The target is the Aip3p/Bud6 N-terminal domain-containing protein from Agaricomycetes incertae sedis.

Target sequence: MSGSAYQRFGYASSSPGGSSTDSRRQQSSSATPIVDVPTAVQNLLLATTRLQDVLRKWSEMRASETQVSDVYVQLGNEFNTMVTAFARHNIDMSEIYAVPRELRAVLEQCLAEDPSPQVLEQYMPAVRTILYHLLEGLKNKQNDYKRAAGRR

Starting minibinder sequence: MSAYRIMELLGPDYWHLIARFVVDNPDATDDELFDYLEKNSEKFAKNPDRYKREYKELEERRKRR

Backbone model:
Amino acid sequence: MSGSAYQRFGYASSSPGGSSTDSRRQQSSSATPIVDVPTAVQNLLLATTRLQDVLRKWSEMRASETQVSDVYVQLGNEFNTMVTAFARHNIDMSEIYAVPRELRAVLEQCLAEDPSPQVLEQYMPAVRTILYHLLEGLKNKQNDYKRAAGRR
Amino acid sequence: MSAYRIMELLGPDYWHLIARFVVDNPDATDDELFDYLEKNSEKFAKNPDRYKREYKELEERRKRR
Repeated sequence: MSGSAYQRFGYASSSPGGSSTDSRRQQSSSATPIVDVPTAVQNLLLATTRLQDVLRKWSEMRASETQVSDVYVQLGNEFNTMVTAFARHNIDMSEIYAVPRELRAVLEQCLAEDPSPQVLEQYMPAVRTILYHLLEGLKNKQNDYKRAAGRR
Repeated sequence: MSAYRIMELLGPDYWHLIARFVVDNPDATDDELFDYLEKNSEKFAKNPDRYKREYKELEERRKRR
């Protein structure tokens, strides 16, 4: 179905029209919906919360590196959806394009250590600094979006 | 635009609330953010004046320099 429980008896996850040539044909209704700016931003902020939560669980040995990676990938997808949503209103998000790459770099360093609360404490400030940069860009461009959307 | 300084004072438990407020209310004041936190966080509502006072003292020192 739409969840992450594909391992049970869902459809085969590795064999669908995964080639990029067919992805737009059948999946426009479920995979990449057209999302407005407020919804795209809300989903991205939820993903940032999930990232911080899964890192905490990893530090407690309650989540795997793979689970952290999956949440990062979801965050990247929400980021791209957000960029696309703003682009529909001619709002350029290039000032924060580096955010996913910077997050990946910090996460790779963090996950190279043995999991512990001390390692999390070492890396979480860098994660939060990158997330503040994301919020600043979103805040600046949300003002532009409100002006465009408010034209009546 | 002191929401990030307020975030630093309050800590990561408030990320989801402050982040949503900041993006949705780009022109909001610090007082409006504190009101939002008081309405939306039972933990913050237990001691709102403590954090407001600490923040006010930090901002007074910053402004005088």

Every structure and binding outcome here comes from prediction, and none has been measured.

## Trial 1: E8D and R20Q

With E8D and R20Q, the binder is predicted to bind better than the starting design. On its first helix, D8 keeps the hydrogen bond and packing that glutamate had with target Y132, and adds a salt bridge to target R128. On its second helix, Q20 settles against target L45, which arginine only grazed.

Either the charge pairing or the closer packing could account for the gain. Both substitutions carry forward into the reference, the best design so far, on which each new trial is built.

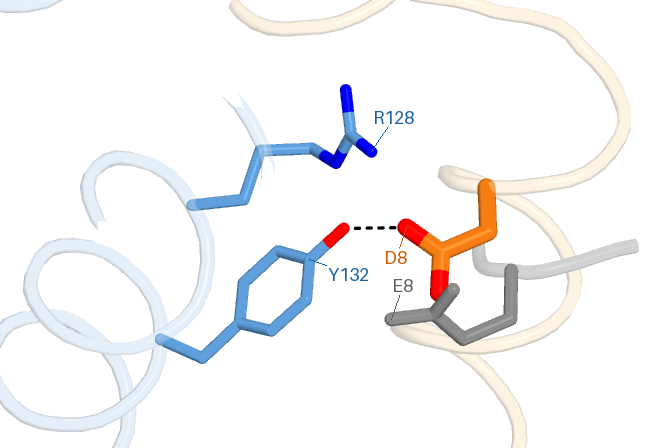
Binder E8D beside target R128 and Y132, with the old side chain in gray, the new one in orange and target residues in blue. Only one of the repeated predictions is pictured each time, with dashes for its possible hydrogen bonds; only those that persist from model to model count as bonds in the text.

## Trial 2: H16F, D24N and P48A

Predicted affinity increases with H16F, D24N and P48A, and all three join the reference. On helix 2, histidine rested against target L46, whereas F16 covers both L45 and L46. A nonpolar ring is a natural partner for neighboring leucines, which may explain part of the improvement.

Farther along, D24's backbone hydrogen bond with target K146 gives way to a hydrogen bond from N24 to target Q142. Binder M7 also gains contact with target L135. Position 48, on helix 4, stays out of the interface.

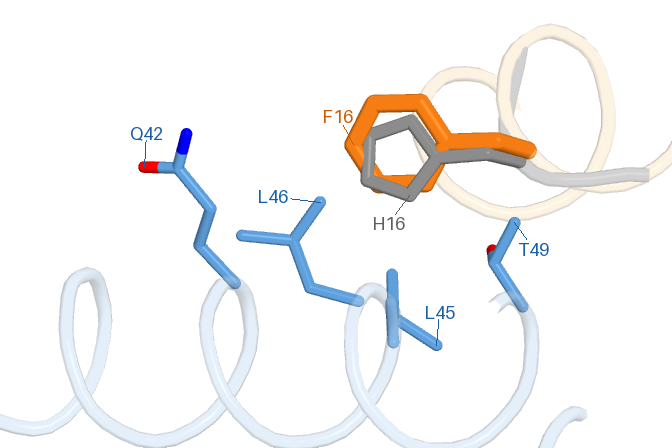
Binder H16F with target Q42, L45, L46 and T49.

## Trial 3: D13T and A19R

The variant carrying D13T and A19R is expected to be a much weaker binder, so the reference stands. It cannot be placed on the target with confidence, leaving only the old contacts as clues. Loop residue D13 has no stable partner, but A19, on helix 2, nestles against target L45 and L135. A long, charged arginine probably fits poorly between those leucines.

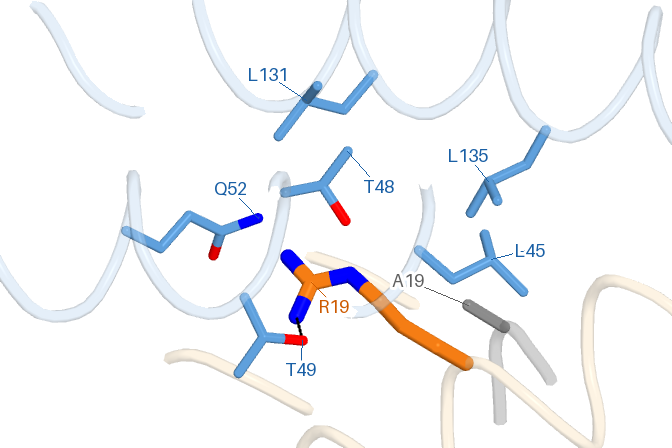
Binder A19R among target residues including L45, T48 and L135.

## Trial 4: S2N, Y4I and P12W

Together, S2N, Y4I and P12W leave predicted affinity about the same, and none is kept. In the binder's loop, proline only brushed the target, while W12 hydrogen-bonds to target Q52 and lies against Q52, M124, R128 and L131. On helix 1, I4 lacks tyrosine's hydroxyl and loses the hydrogen bonds to target E136, though it packs against Y132 and E136. Position 2 makes no lasting contact.

Elsewhere, binder D8 loses its salt bridge and N24 its hydrogen bond. The gains and losses may simply cancel.

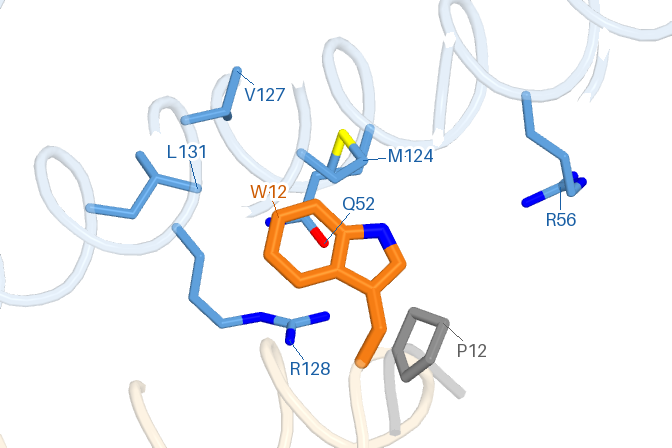
Binder P12W near target Q52, M124, R128 and L131.

## Trial 5: M7Y, F16V and A19V

Predicted affinity decreases sharply with M7Y, F16V and A19V, and the set is discarded. No reliable complex emerges. In the reference, M7 on helix 1 leans on target Y132 and L135, F16 covers target L45 and L46, and A19 sits against target L45 and L135. Extra bulk at binder positions 7 and 19 could crowd the interface, while valine at 16 could leave the leucines uncovered.

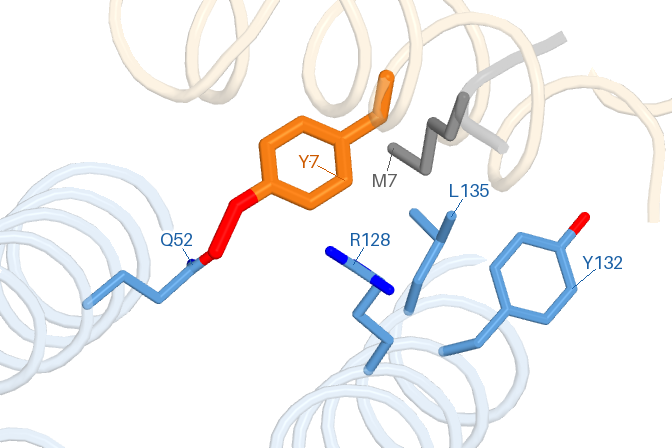
Binder M7Y with target Q52, R128, Y132 and L135.

## Trial 6: V22I and Y55F

V22I and Y55F give what is expected to be a stronger binder, which becomes the reference. On helix 2, V22 just reached target K139, and the slightly larger isoleucine also skims target L135. Position 55, on helix 4, has no steady hold on the target before or after. Such faint changes in contact do not explain the gain.

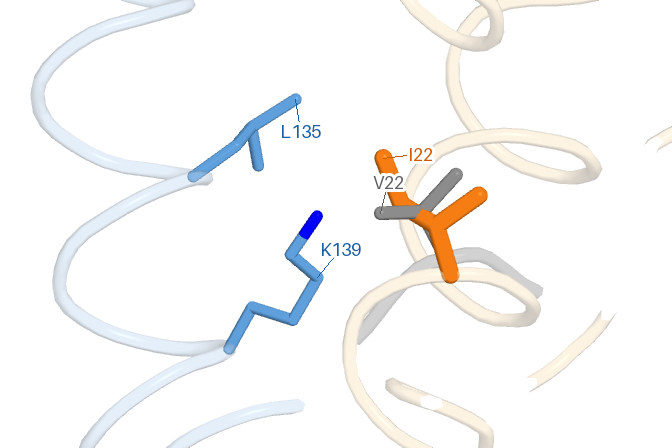
Binder V22I next to target L135 and K139.

## Trial 7: D8R, W15N and D27F

With D8R, W15N and D27F, the design is predicted to bind far worse and is dropped. The binder docks differently: N15 hydrogen-bonds to target Q42, R8 grazes target L46, and loop residue F27 meets target R56, where aspartate had brushed N143.

In the reference, W15 on helix 2 hydrogen-bonds to target T48 and spreads across T48, T49, Q52, L131, Y132 and L135. Asparagine is too small to cover that surface, and arginine at binder position 8 would face the like charge of target R128. Either could unsettle the original arrangement.

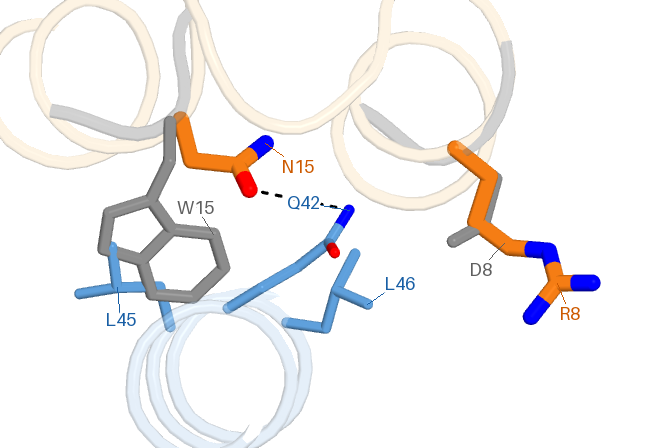
Binder W15N and D8R near target Q42, L45 and L46, with the old binder superimposed on the variant.

## Trial 8: Y4I and W15M

Pairing Y4I with W15M causes a large decrease in predicted affinity, and neither is retained. The variant has no dependable placement. Isoleucine cannot reproduce Y4's side-chain hydrogen bonding to target E136, but Y4I was tolerated alongside other substitutions in trial 4. Suspicion therefore leans toward W15M: methionine is hydrophobic, yet lacks both the broad ring and the NH group that can bond to target T48.

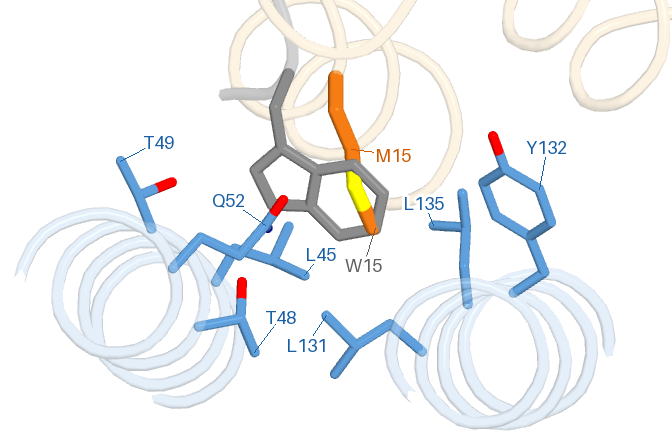
Binder W15M among target T48, T49, Q52, L131, Y132 and L135.

## Trial 9: M1S and I18G

The binder with M1S and I18G is predicted to bind better, and both enter the reference. At the N terminus, serine gives up methionine's contact with target K139. Position 18, on helix 2, has no consistent target partner in either form.

Nearby, binder W15 now reaches target R128, and binder M7 gains a backbone hydrogen bond with R128 while leaving target L135. The binder may have settled a little differently, but the substituted residues' own contacts offer no explanation, and glycine usually destabilizes a helix.

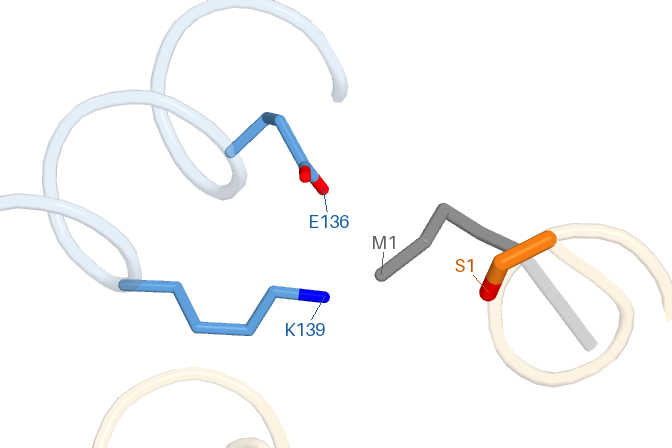
Binder M1S beside target E136 and K139.

## Trial 10: A19Q, Q20K and D30L

A much weaker binder is expected from A19Q, Q20K and D30L, so the reference is unchanged. The prediction yields no trustworthy binding geometry. Glutamine would push a larger, polar group into alanine's spot against target L45 and L135, consistent with the crowding suspected in trials 3 and 5. Lysine would also return a positive charge to where Q20 meets target L45. Binder D30, on helix 3, has no regular target contact to lose.

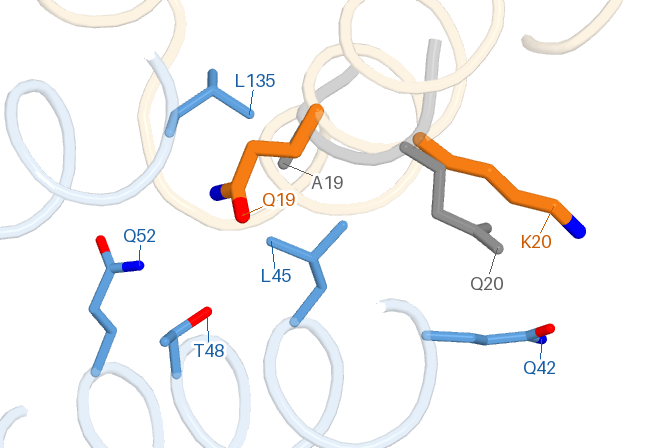
Binder A19Q and Q20K with target Q42, L45 and L135.

## Trial 11: F16A and V23I

F16A with V23I is predicted to bind far worse, and the pair is set aside. In the reference, F16 spans target Q42, L45, L46 and T49, whereas alanine scarcely reaches L46 and T49. Farther along helix 2, I23 keeps valine's target partners: L45, L135, L138 and Q142. Loss of the ring is the likelier cause, although the extra bulk at 23 cannot be cleared.

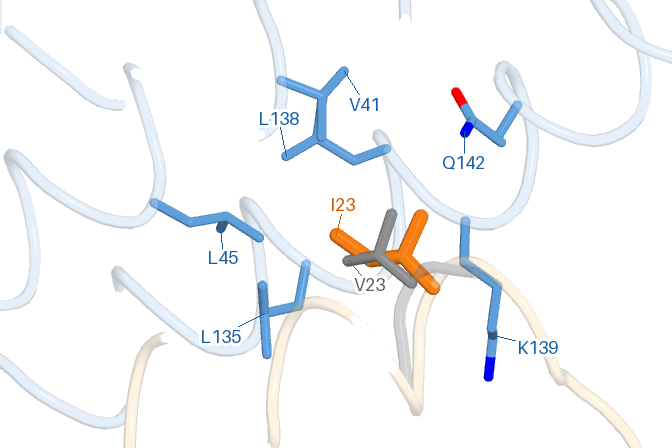
Binder V23I among target L45, L135, L138 and Q142.

## Trial 12: F16K and N24T

After F16K and N24T, predicted affinity decreases steeply, and neither carries forward. K16 holds on to target T49 alone, suggesting that a flexible, charged chain is a poor stand-in for a ring over the leucines. T24 loses asparagine's hydrogen bonds with target Q142 and K146. Binder W15 also slips from target R128, and binder V23 from target Q142, so the losses run along helix 2.

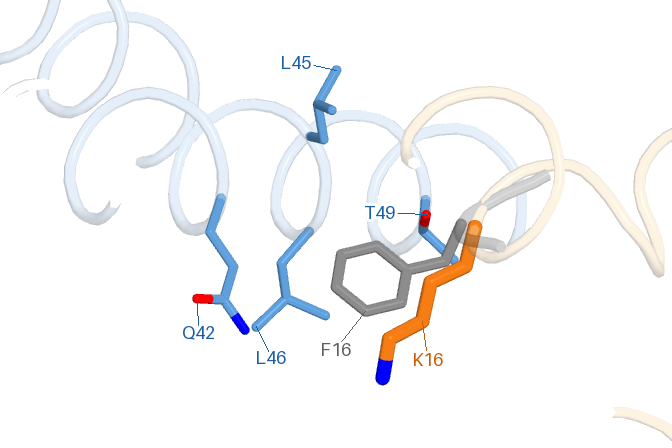
Binder F16K facing target Q42, L45, L46 and T49.

## Trial 13: P12S, W15V and A19E

The combination of P12S, W15V and A19E is expected to be a far weaker binder and is not adopted. Its position on the target is uncertain. P12 had only glancing contact with target Q52 and R128, so the other substitutions look more costly. Valine cannot fill tryptophan's footprint, and glutamate would place a negative charge against target L45 and L135.

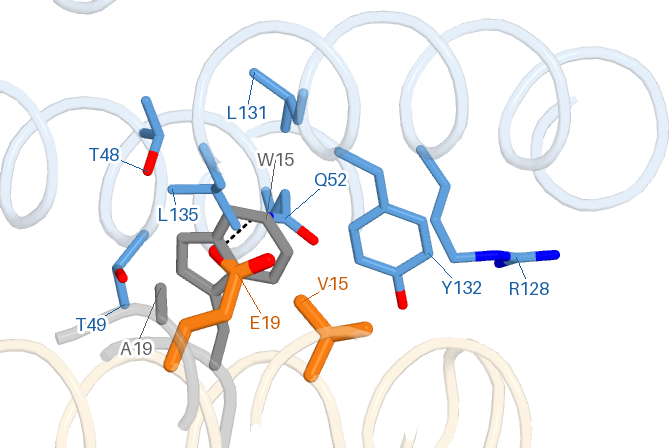
Binder W15V and A19E with target T48, Q52, L131, Y132 and L135.

## Trial 14: D8E, P12N and F16S

With D8E, P12N and F16S, the binder is predicted to bind much worse, and the reference holds. E8 keeps a hydrogen bond and packing with target Y132 and forms a salt bridge to target R128, which D8 lacks in the current reference. N12 also hydrogen-bonds to that arginine. S16, however, retains only target T49, letting go of Q42, L45 and L46. The added polar contacts apparently cannot make up for the lost hydrophobic cover.

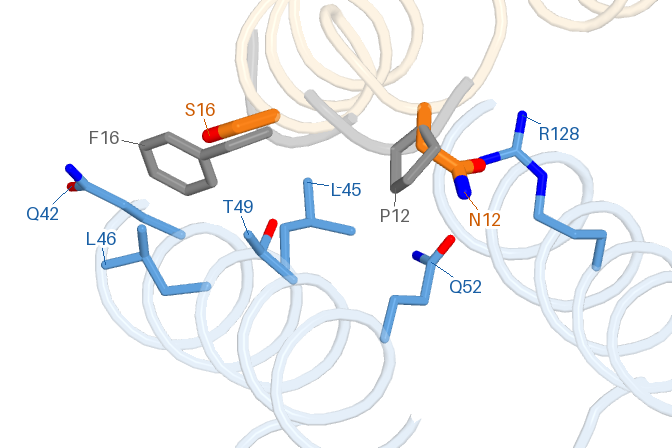
Binder F16S and P12N near target L45, L46, T49 and R128.

## Trial 15: F16R and Q20L

Predicted affinity decreases greatly with F16R and Q20L, and both are left behind. R16 makes only fleeting contact with target L46 and T49, where phenylalanine lay closely. L20 keeps glutamine's contact with target L45 and adds Q42, while binder N24 loses its backbone hydrogen bond with target K146. A hydrophobic residue one helical turn away does not seem to replace the ring.

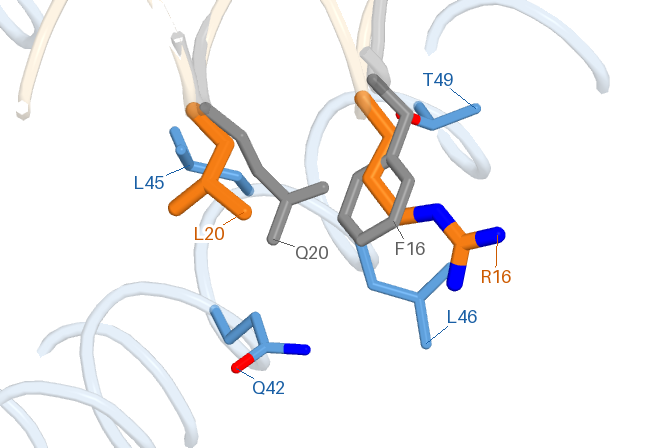
Binder F16R and Q20L with target Q42, L45, L46 and T49.

## Trial 16: D8W and V23L

D8W and V23L produce a design predicted to bind worse, so they are not kept. W8 lies against target P125, R128 and Y132 and forms a backbone hydrogen bond with R128, but loses aspartate's hydrogen bonds to Y132. L23 stays on target L45, L135 and L138, trades packing on Q142 for K139, and adds backbone hydrogen bonds with Q142 and K146.

Elsewhere, binder D13 gains a salt bridge to target R56, while binder W15 parts from target R128 and binder N24 loses its bond to target Q142. The larger side chains may disturb the surrounding fit, but these mixed changes point to no single cause.

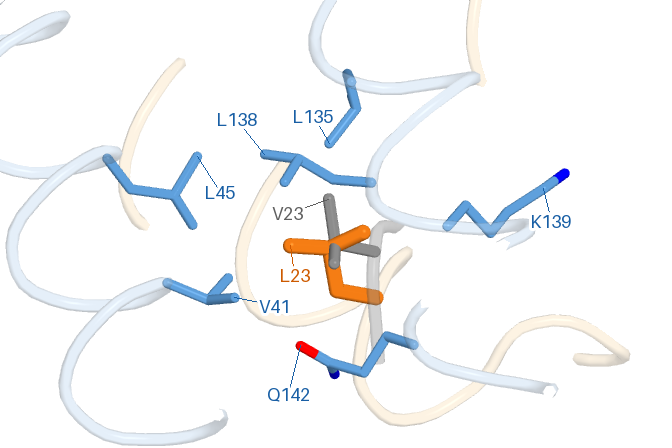
Binder V23L among target L45, L135, L138, K139 and Q142.

## What this target wants from a binder

The best design is the reference from trial 9, which is predicted to bind far better than the start and has a confidently modelled interface. It carries M1S, E8D, H16F, I18G, R20Q, V22I, D24N, P48A and Y55F.

Final sequence: SSAYRIMDLLGPDYWFLGAQFIVNNPDATDDELFDYLEKNSEKFAKNADRYKREFKELEERRKRR

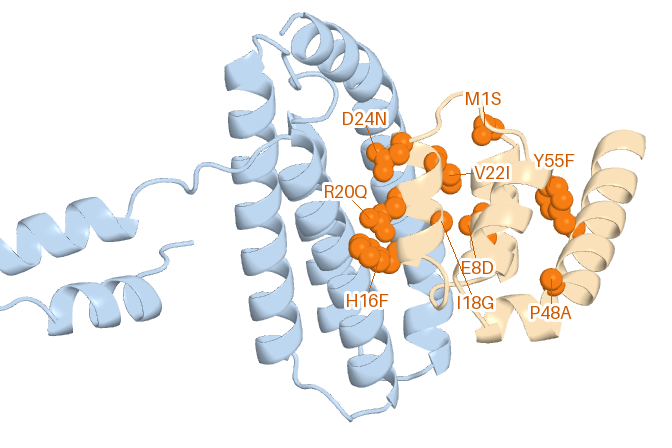
The whole final complex, with the target in pale blue, the binder in pale orange and side chains that differ from the start as orange spheres.

The predictions favor a hydrophobic face on binder helix 2, with large and small side chains in particular places. Tryptophan at 15 spans the surface from target T48 to L135, and phenylalanine at 16 covers target L45 and L46. A small alanine at 19 fits against target L45 and L135, and valine at 23 extends the packing to target L138.

Around this core, the favored design has side chains that can both pack and hydrogen-bond. Binder Y4 bonds to target E136, an acidic residue at binder position 8 engages target Y132, and binder N24 bonds to target Q142. Binder M7, Q20 and P26 add packing against target Y132, L45 and K139, respectively.

The predictions argue against replacing binder W15, exchanging F16 for a small or charged residue, or enlarging A19. These substitutions always came with others, so their individual effects are inferred, but every variant containing one is predicted to bind far worse, even when it gains contacts at the edge.